The target is the ribonuclease P protein component from Brachymonas.

Target sequence: MQRLQNSAQFQAVMQGSIVGRTPHFVLHALHWLPTPDDHAGAGFAASGQRPLFRAGRHCGVLVPKRWARRAVTRSTIKRQMRAVAAAHAGQIPEQTAVVIRLRSAFDRKRFISATSDALRVAVRTELEQLFSRACWQDLRPVAGVPLHPAGARAASTPNPPAATPSGTMRAAP

Starting minibinder sequence: NFSKKEKEEKLEKIQDILFDIFFDEASEFLNKAMKKGMINDKEEDELYLALIRAFSSFMKELEKAFL

The predicted pose of the binder on its target:
Amino acid sequence: MQRLQNSAQFQAVMQGSIVGRTPHFVLHALHWLPTPDDHAGAGFAASGQRPLFRAGRHCGVLVPKRWARRAVTRSTIKRQMRAVAAAHAGQIPEQTAVVIRLRSAFDRKRFISATSDALRVAVRTELEQLFSRACWQDLRPVAGVPLHPAGARAASTPNPPAATPSGTMRAAP
Amino acid sequence: NFSKKEKEEKLEKIQDILFDIFFDEASEFLNKAMKKGMINDKEEDELYLALIRAFSSFMKELEKAFL
Repeated sequence: MQRLQNSAQFQAVMQGSIVGRTPHFVLHALHWLPTPDDHAGAGFAASGQRPLFRAGRHCGVLVPKRWARRAVTRSTIKRQMRAVAAAHAGQIPEQTAVVIRLRSAFDRKRFISATSDALRVAVRTELEQLFSRACWQDLRPVAGVPLHPAGARAASTPNPPAATPSGTMRAAP
Repeated sequence: NFSKKEKEEKLEKIQDILFDIFFDEASEFLNKAMKKGMINDKEEDELYLALIRAFSSFMKELEKAFL
């Protein structure tokens, strides 16, 4: 299972479907059909389009600082998110990217030692519930692999020089 | 002067920073609205999607200004 690498990938998945919820977590998913054009030889490189995802399964994790103030707490939660996603990878369809999102803080009074075993167990237990409840069978694919939003840059010209924008809008010709 | 590739790489880093800031603020807003009972889980999902879409439009405008 591959990790999400940039904000464009996160944004694409988070605009997809919500396939699960628990009190502290949301599971986002984006599923796409394999690209049939590869058999026609049209290839993404020939079109100037860049696929946002490689083939297979992808996972990103989002742990906002506002819900987990200590870095060791964030690392603990992220590690559990990735471990549970890996353990449930067989349930995730091929050509699917998921994002696990922390949506609220765990009770500070109950978990004063931010990396306590109690916190780790609570996080793990809820993440197991999240994945066990996930509605994968209702997930509808988009027609093809999402593309980088850079299509506007790539579609306009092949490698425009930096000076081109200054020539188009600075002066009324 | 930066090459087109260098400007695009700098823009991507800026966009990643702004996404982290936006996501943090959006998460706080929605959680407060949920805790106050102003929205339910379905409405939170709808508002979250609207906020992400608006942010994606903002990122396109940022690209125009930077490049």

All structures and outcomes described here are computed predictions, and none has been measured by experiment.

## Variant 1: I52L

Introduced into the starting binder, our first baseline, I52L is a predicted setback for binding. The replacement, in the binder's second helix, keeps a hydrophobic side chain of the same size but moves its branch point. Neither design can be placed reliably on the target, so contacts cannot explain the result. The baseline keeps I52.

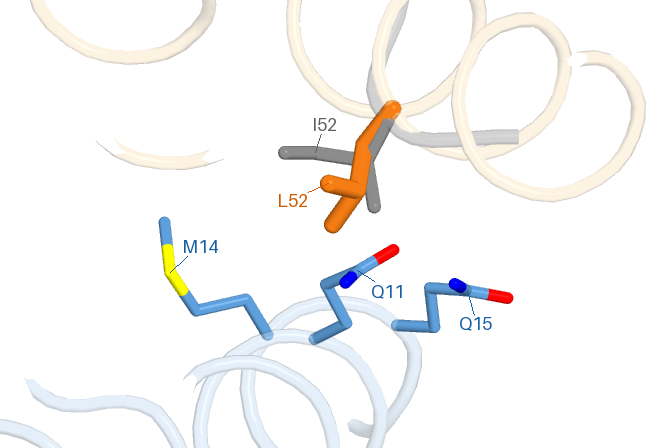
I52L, with the old side chain in gray, the new one in orange, and target residues Q11, M14 and Q15 in blue. The close-ups each come from a single predicted structure, whose polar contacts are dashed; only those that persist from model to model count as bonds in the text.

## Variant 2: S27N and D45P

The variant with S27N and D45P is predicted to perform worse than the baseline. Again there is no dependable model of the complex. Proline lacks a backbone amide hydrogen and may disturb the second helix, but its effect cannot be separated from that of S27N in the first. Both replacements are dropped.

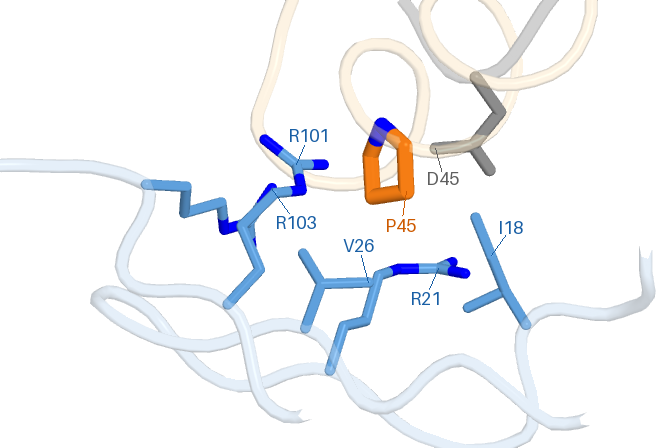
D45P with target residues I18, R21, R101 and R103.

## Variant 3: D16N and D20E

With D16N and D20E applied, binding is expected to be enhanced. The binder now has a defined position on the target. In its first helix, N16 hydrogen-bonds to the side chain and backbone of target S7, while E20 only grazes target K65.

Unlike aspartate, asparagine has a side chain that can both donate and accept hydrogen bonds, which may suit the serine. Either replacement could be responsible, and both enter the baseline.

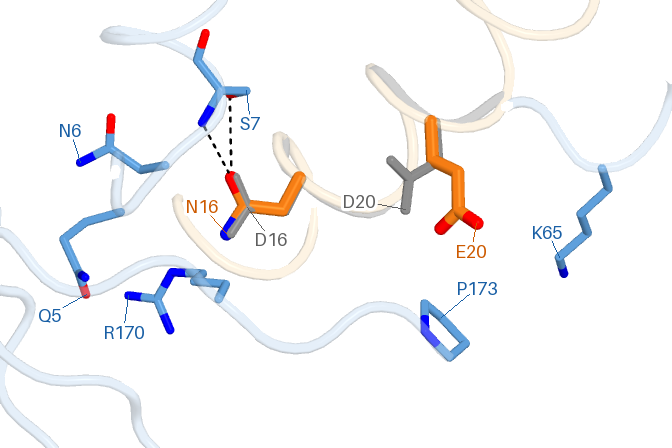
D16N and D20E near target N6, S7 and K65, with the previous binder overlaid on the new pose.

## Variant 4: F19E and E44R

Following F19E and E44R, predicted binding is sharply reduced. In the baseline, F19 on the first helix rests against target S7, F10, Q11 and L62, and E44 on the second forms a salt bridge with target R103. The variant no longer docks convincingly.

Both replacements are plausible causes: one puts a charge into a partly hydrophobic patch, and the other sets a positive charge opposite an arginine. Neither is kept.

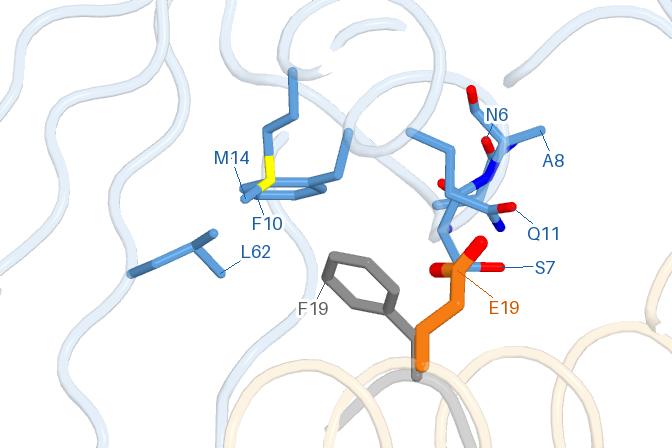
F19E near target S7, F10, Q11 and L62, with the variant overlaid on the earlier design's pose.

## Variant 5: D24E

After D24E, the binder is predicted to hold the target more tightly than the baseline does. D24, on the first helix, only skims target P64, K65 and R66. E24 lies against target P64, K65 and A171 and hydrogen-bonds to the K65 backbone.

The charge is unchanged, so the gain probably comes from reach, as glutamate is one methylene longer. E24 joins the baseline.

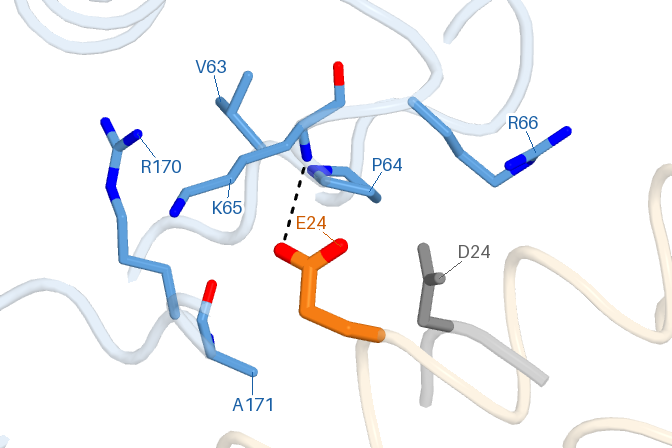
D24E with target residues P64, K65, R66 and A171.

## Variant 6: K4R and Y48F

Bearing K4R and Y48F, the binder is computed to bind more strongly. On the second helix, Y48 sits against target M14 and R101, and F48 keeps these neighbors while adding target H28. Removing the hydroxyl may let the ring settle more snugly. Elsewhere, binder E20 gains a salt bridge with target K65.

On the first helix, K4 makes no lasting contact, whereas R4 comes near the similarly charged target R153. That makes Y48F the easier explanation, although it is not tested alone. Both replacements are carried forward.

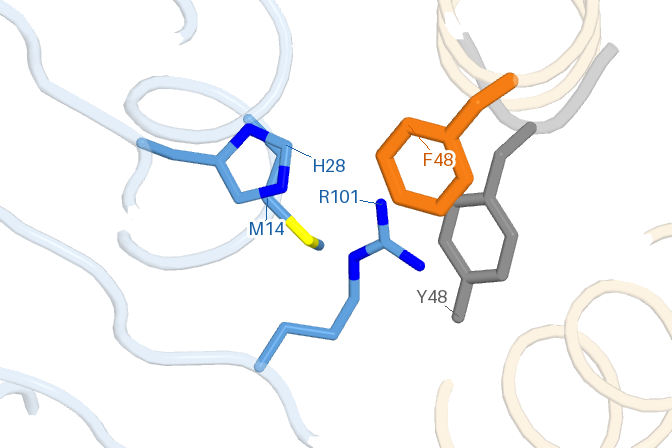
Y48F with target residues M14, H28 and R101.

## Variant 7: K42D and S56T

Introduced together, K42D and S56T are a neutral change for predicted binding. Both lie in the second helix. Position 42 has no persistent partner on the target with either charge, and T56 hydrogen-bonds to target Q11 and Q15 just as S56 does. Keeping the hydroxyl presumably keeps the interaction. The baseline stays unchanged.

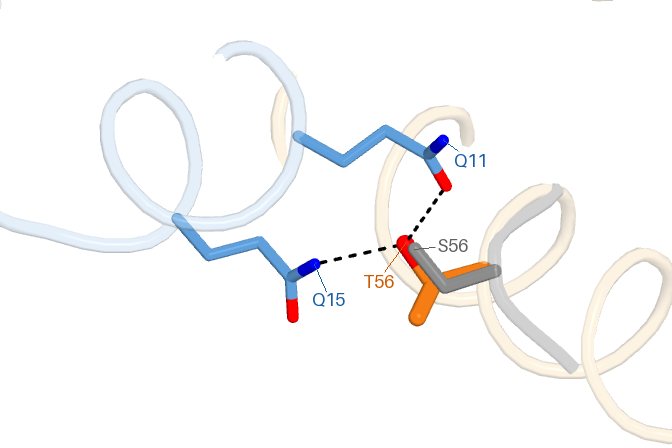
S56T with target residues Q11 and Q15.

## Variant 8: E28D, D45E and E63R

The variant with E28D, D45E and E63R is predicted to perform far worse than the baseline. Locally, little seems lost. Position 28 on the first helix retains its packing and salt bridge with target R66. On the second helix, position 45 still meets target I18 and pairs with R21, while R63 leans on target G151 where E63 merely brushed A150.

However, the binder shifts as a whole. Its F19 leaves target L62, E24 loses a hydrogen bond to the target R66 backbone, and E44 loses its salt bridge with target R103. These indirect losses may explain the drop, but no single replacement can be blamed. The set is discarded.

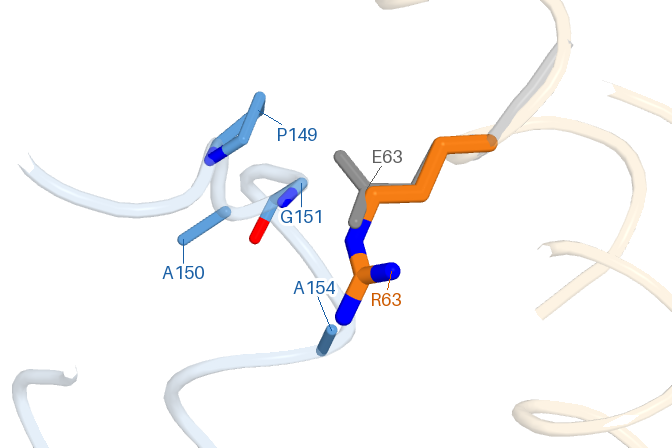
E63R near target P149, A150 and G151, with the previous binder overlaid on the new pose.

## Variant 9: E25D

With E25D applied, binding is expected to be maintained. This first-helix position forms a salt bridge with target R66 through either acid, perhaps because the flexible arginine accommodates the shorter side chain. With no clear gain, the baseline retains E25.

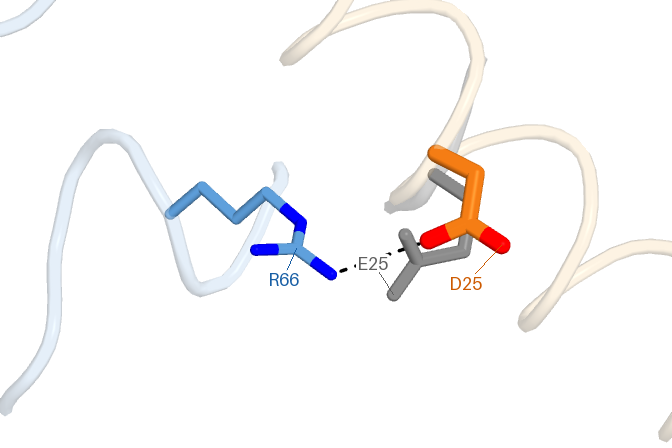
E25D with target residue R66.

## Variant 10: D41L and F48I

Following D41L and F48I, both in the second helix, modelled binding is greatly reduced. D41 lies against target R21 and forms a salt bridge with target R103, which the uncharged L41 hardly reaches. I48 only grazes target M14 and R101, where F48 fits against both and H28 as well.

Binder F23 gains contact with target M14, but F19 loses it, and E24 loses its hydrogen bond to the target R66 backbone. The missing charge pair and the missing aromatic ring could each contribute. The baseline keeps D41 and F48.

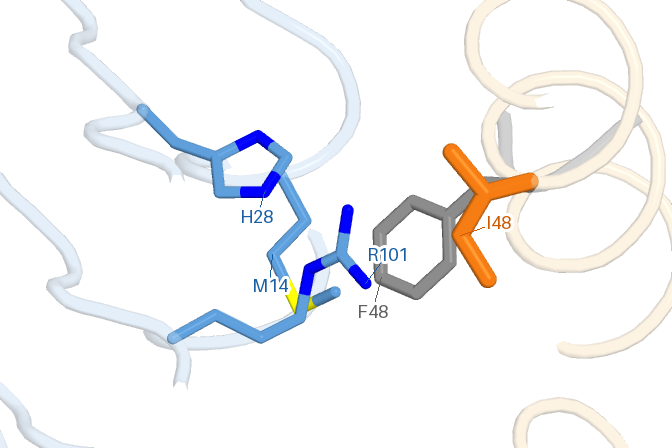
F48I with target residues M14, H28 and R101.

## Variant 11: E44V and L49F

After E44V and L49F, the binder is predicted to hold the target more loosely than the baseline does. On the second helix, V44 gives up the salt bridge with target R103 and finds no regular partner. F49 keeps the contact L49 makes with target Q15 and extends to target I18, and the binder's placement shifts.

The added packing may not repay the lost salt bridge, or the larger ring may itself displace the binder. Neither replacement is adopted.

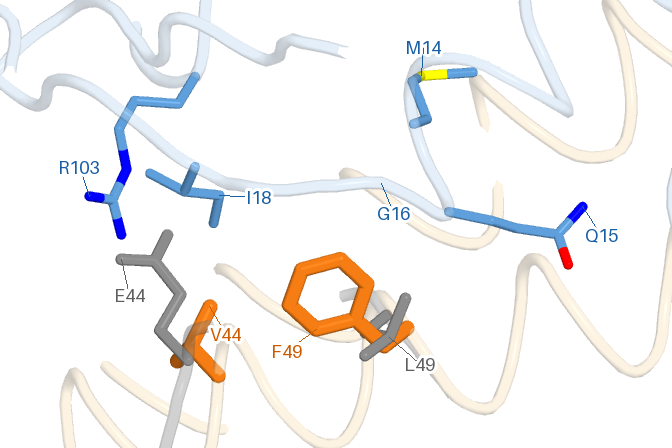
L49F and E44V with target residues Q15, I18 and R103.

## Variant 12: E28D, S56T and K60N

Bearing E28D, S56T and K60N, the binder is computed to bind more strongly. D28 preserves the packing and salt bridge with target R66, and T56 the hydrogen bonds to target Q11 and Q15. The new contact comes from N60 on the second helix, which rests on target P149, whereas K60 has no stable partner.

This suggests a role for K60N without proving it. E28D has already appeared in a much poorer variant and S56T in a neutral one, so a combination's outcome need not describe each member. All three enter the baseline.

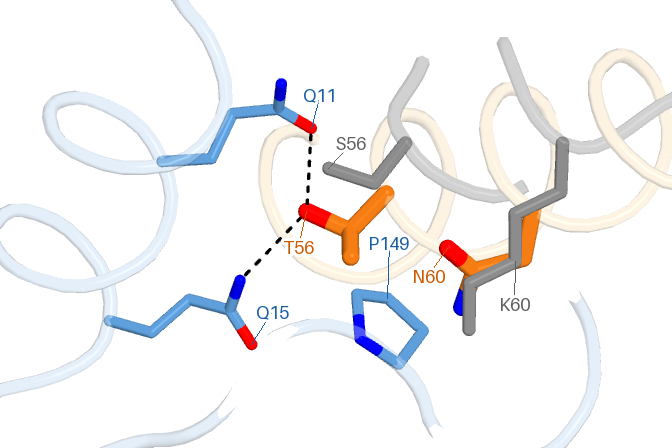
S56T and K60N with target residues Q11, Q15 and P149.

## Variant 13: T56Q

Introduced into this baseline, T56Q is a predicted setback for binding. Q56 keeps a hydrogen bond to target Q15 but loses the one to Q11, and binder I52, a helical turn away, loses its packing against target M14. Serine and threonine each engage both target glutamines, so a short hydroxyl side chain seems to fit better than a long amide. T56 stays.

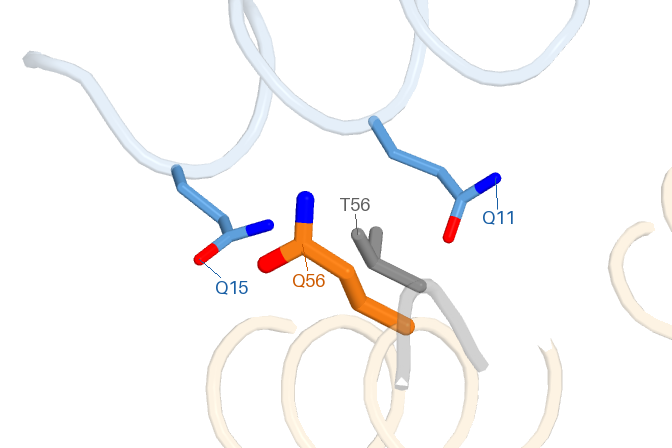
T56Q with target residues Q11 and Q15.

## Variant 14: L67W

The L67W variant is predicted to perform on par with the baseline. L67, at the binder's C-terminal tip, makes no sustained contact, and the tryptophan only brushes target A152. Binder E12 also picks up contact with target N6, without evident benefit. A large ring probably adds little when it has so little surface to cover. L67 is retained.

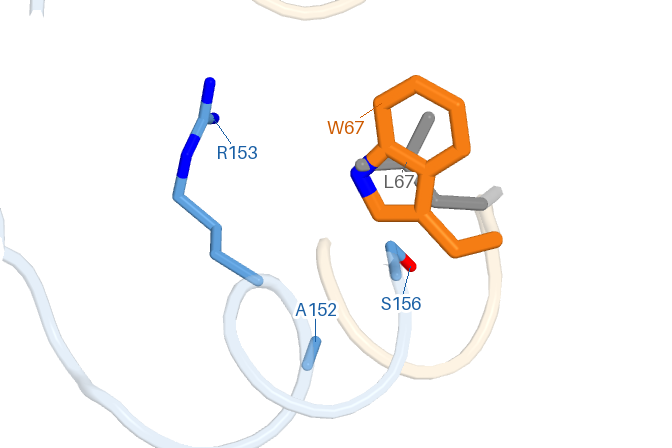
L67W with target residues A152, R153 and S156.

## Variant 15: N1H and M34R

With N1H and M34R applied, binding is expected to be enhanced. The binder's N-terminal residue has no consistent contact in either form. On the first helix, M34 scarcely meets target R103, whereas R34 lies along it and hydrogen-bonds to its backbone.

This brings like charges close together, but the new contacts may outweigh the repulsion, particularly with binder acids nearby. Binder N31 also gains a hydrogen bond to target S104, and D41 gains packing against target R21. M34R is not tested alone, so its share is uncertain. Both replacements are carried forward.

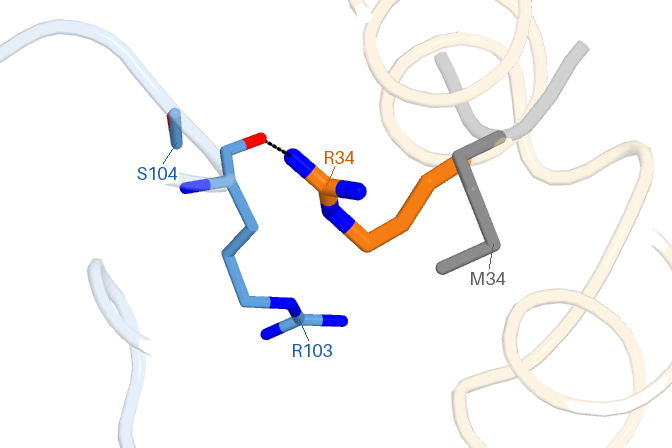
M34R with target residues R103 and S104.

## Variant 16: N31E

Following N31E, predicted binding is essentially unaltered. N31, on the first helix, rests on target W67 and hydrogen-bonds to target S104. E31 packs against and hydrogen-bonds to both, and also bonds to the target A105 backbone. The richer contacts do not explain the flat outcome, though the cost of stripping water from a carboxylate might offset them. N31 stays.

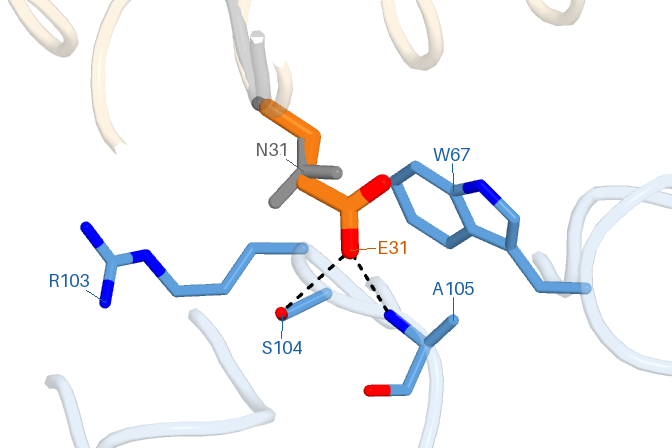
N31E with target residues W67, S104 and A105.

## The resulting design

The best design overall is variant 15, which is predicted to bind far better than the start. It carries N1H, K4R, D16N, D20E, D24E, E28D, M34R, Y48F, S56T and K60N, and its interface is modelled with confidence.

Final sequence: HFSRKEKEEKLEKIQNILFEIFFEEASDFLNKARKKGMINDKEEDELFLALIRAFTSFMNELEKAFL

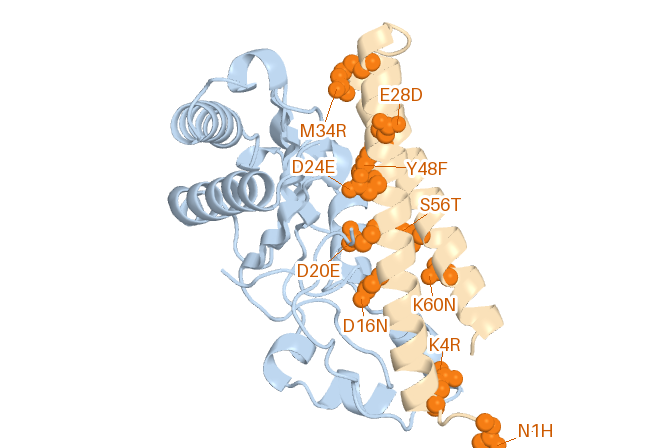
The final complex, with the target in pale blue, the binder in pale orange, and side chains that differ from the start as orange spheres.

## What this target wants from a binder

The predictions favor a hydrophobic center supplied by both helices. Binder F19 covers the target patch around F10, M14 and L62, F23 meets target L62, P64 and R101, and F48 fits against target M14, H28 and R101. Binder I52 adds packing at target Q11, M14 and Q15.

Around this center, they favor acids facing the target's arginines: binder E24, E25 and D28 toward R66, D41 and E44 toward R103, and D45 toward R21. Position 24 does better with the longer glutamate, while position 25 accepts either acid. Compact polar side chains suit the neutral sites, with binder N16 at target S7 and serine or threonine at position 56 between target Q11 and Q15. An arginine at binder position 34 can reach the target R103 backbone despite the shared charge.

The predictions argue against glutamine at binder position 56 and, at least in the starting design, leucine at 52. From combined replacements, they also suggest avoiding the loss of the rings at 19 and 48, the loss of the acids at 41 and 44, and proline at 45. Extra bulk at the C-terminus brings no clear predicted gain, and a new contact is best judged by whether the rest of the interface stays in place.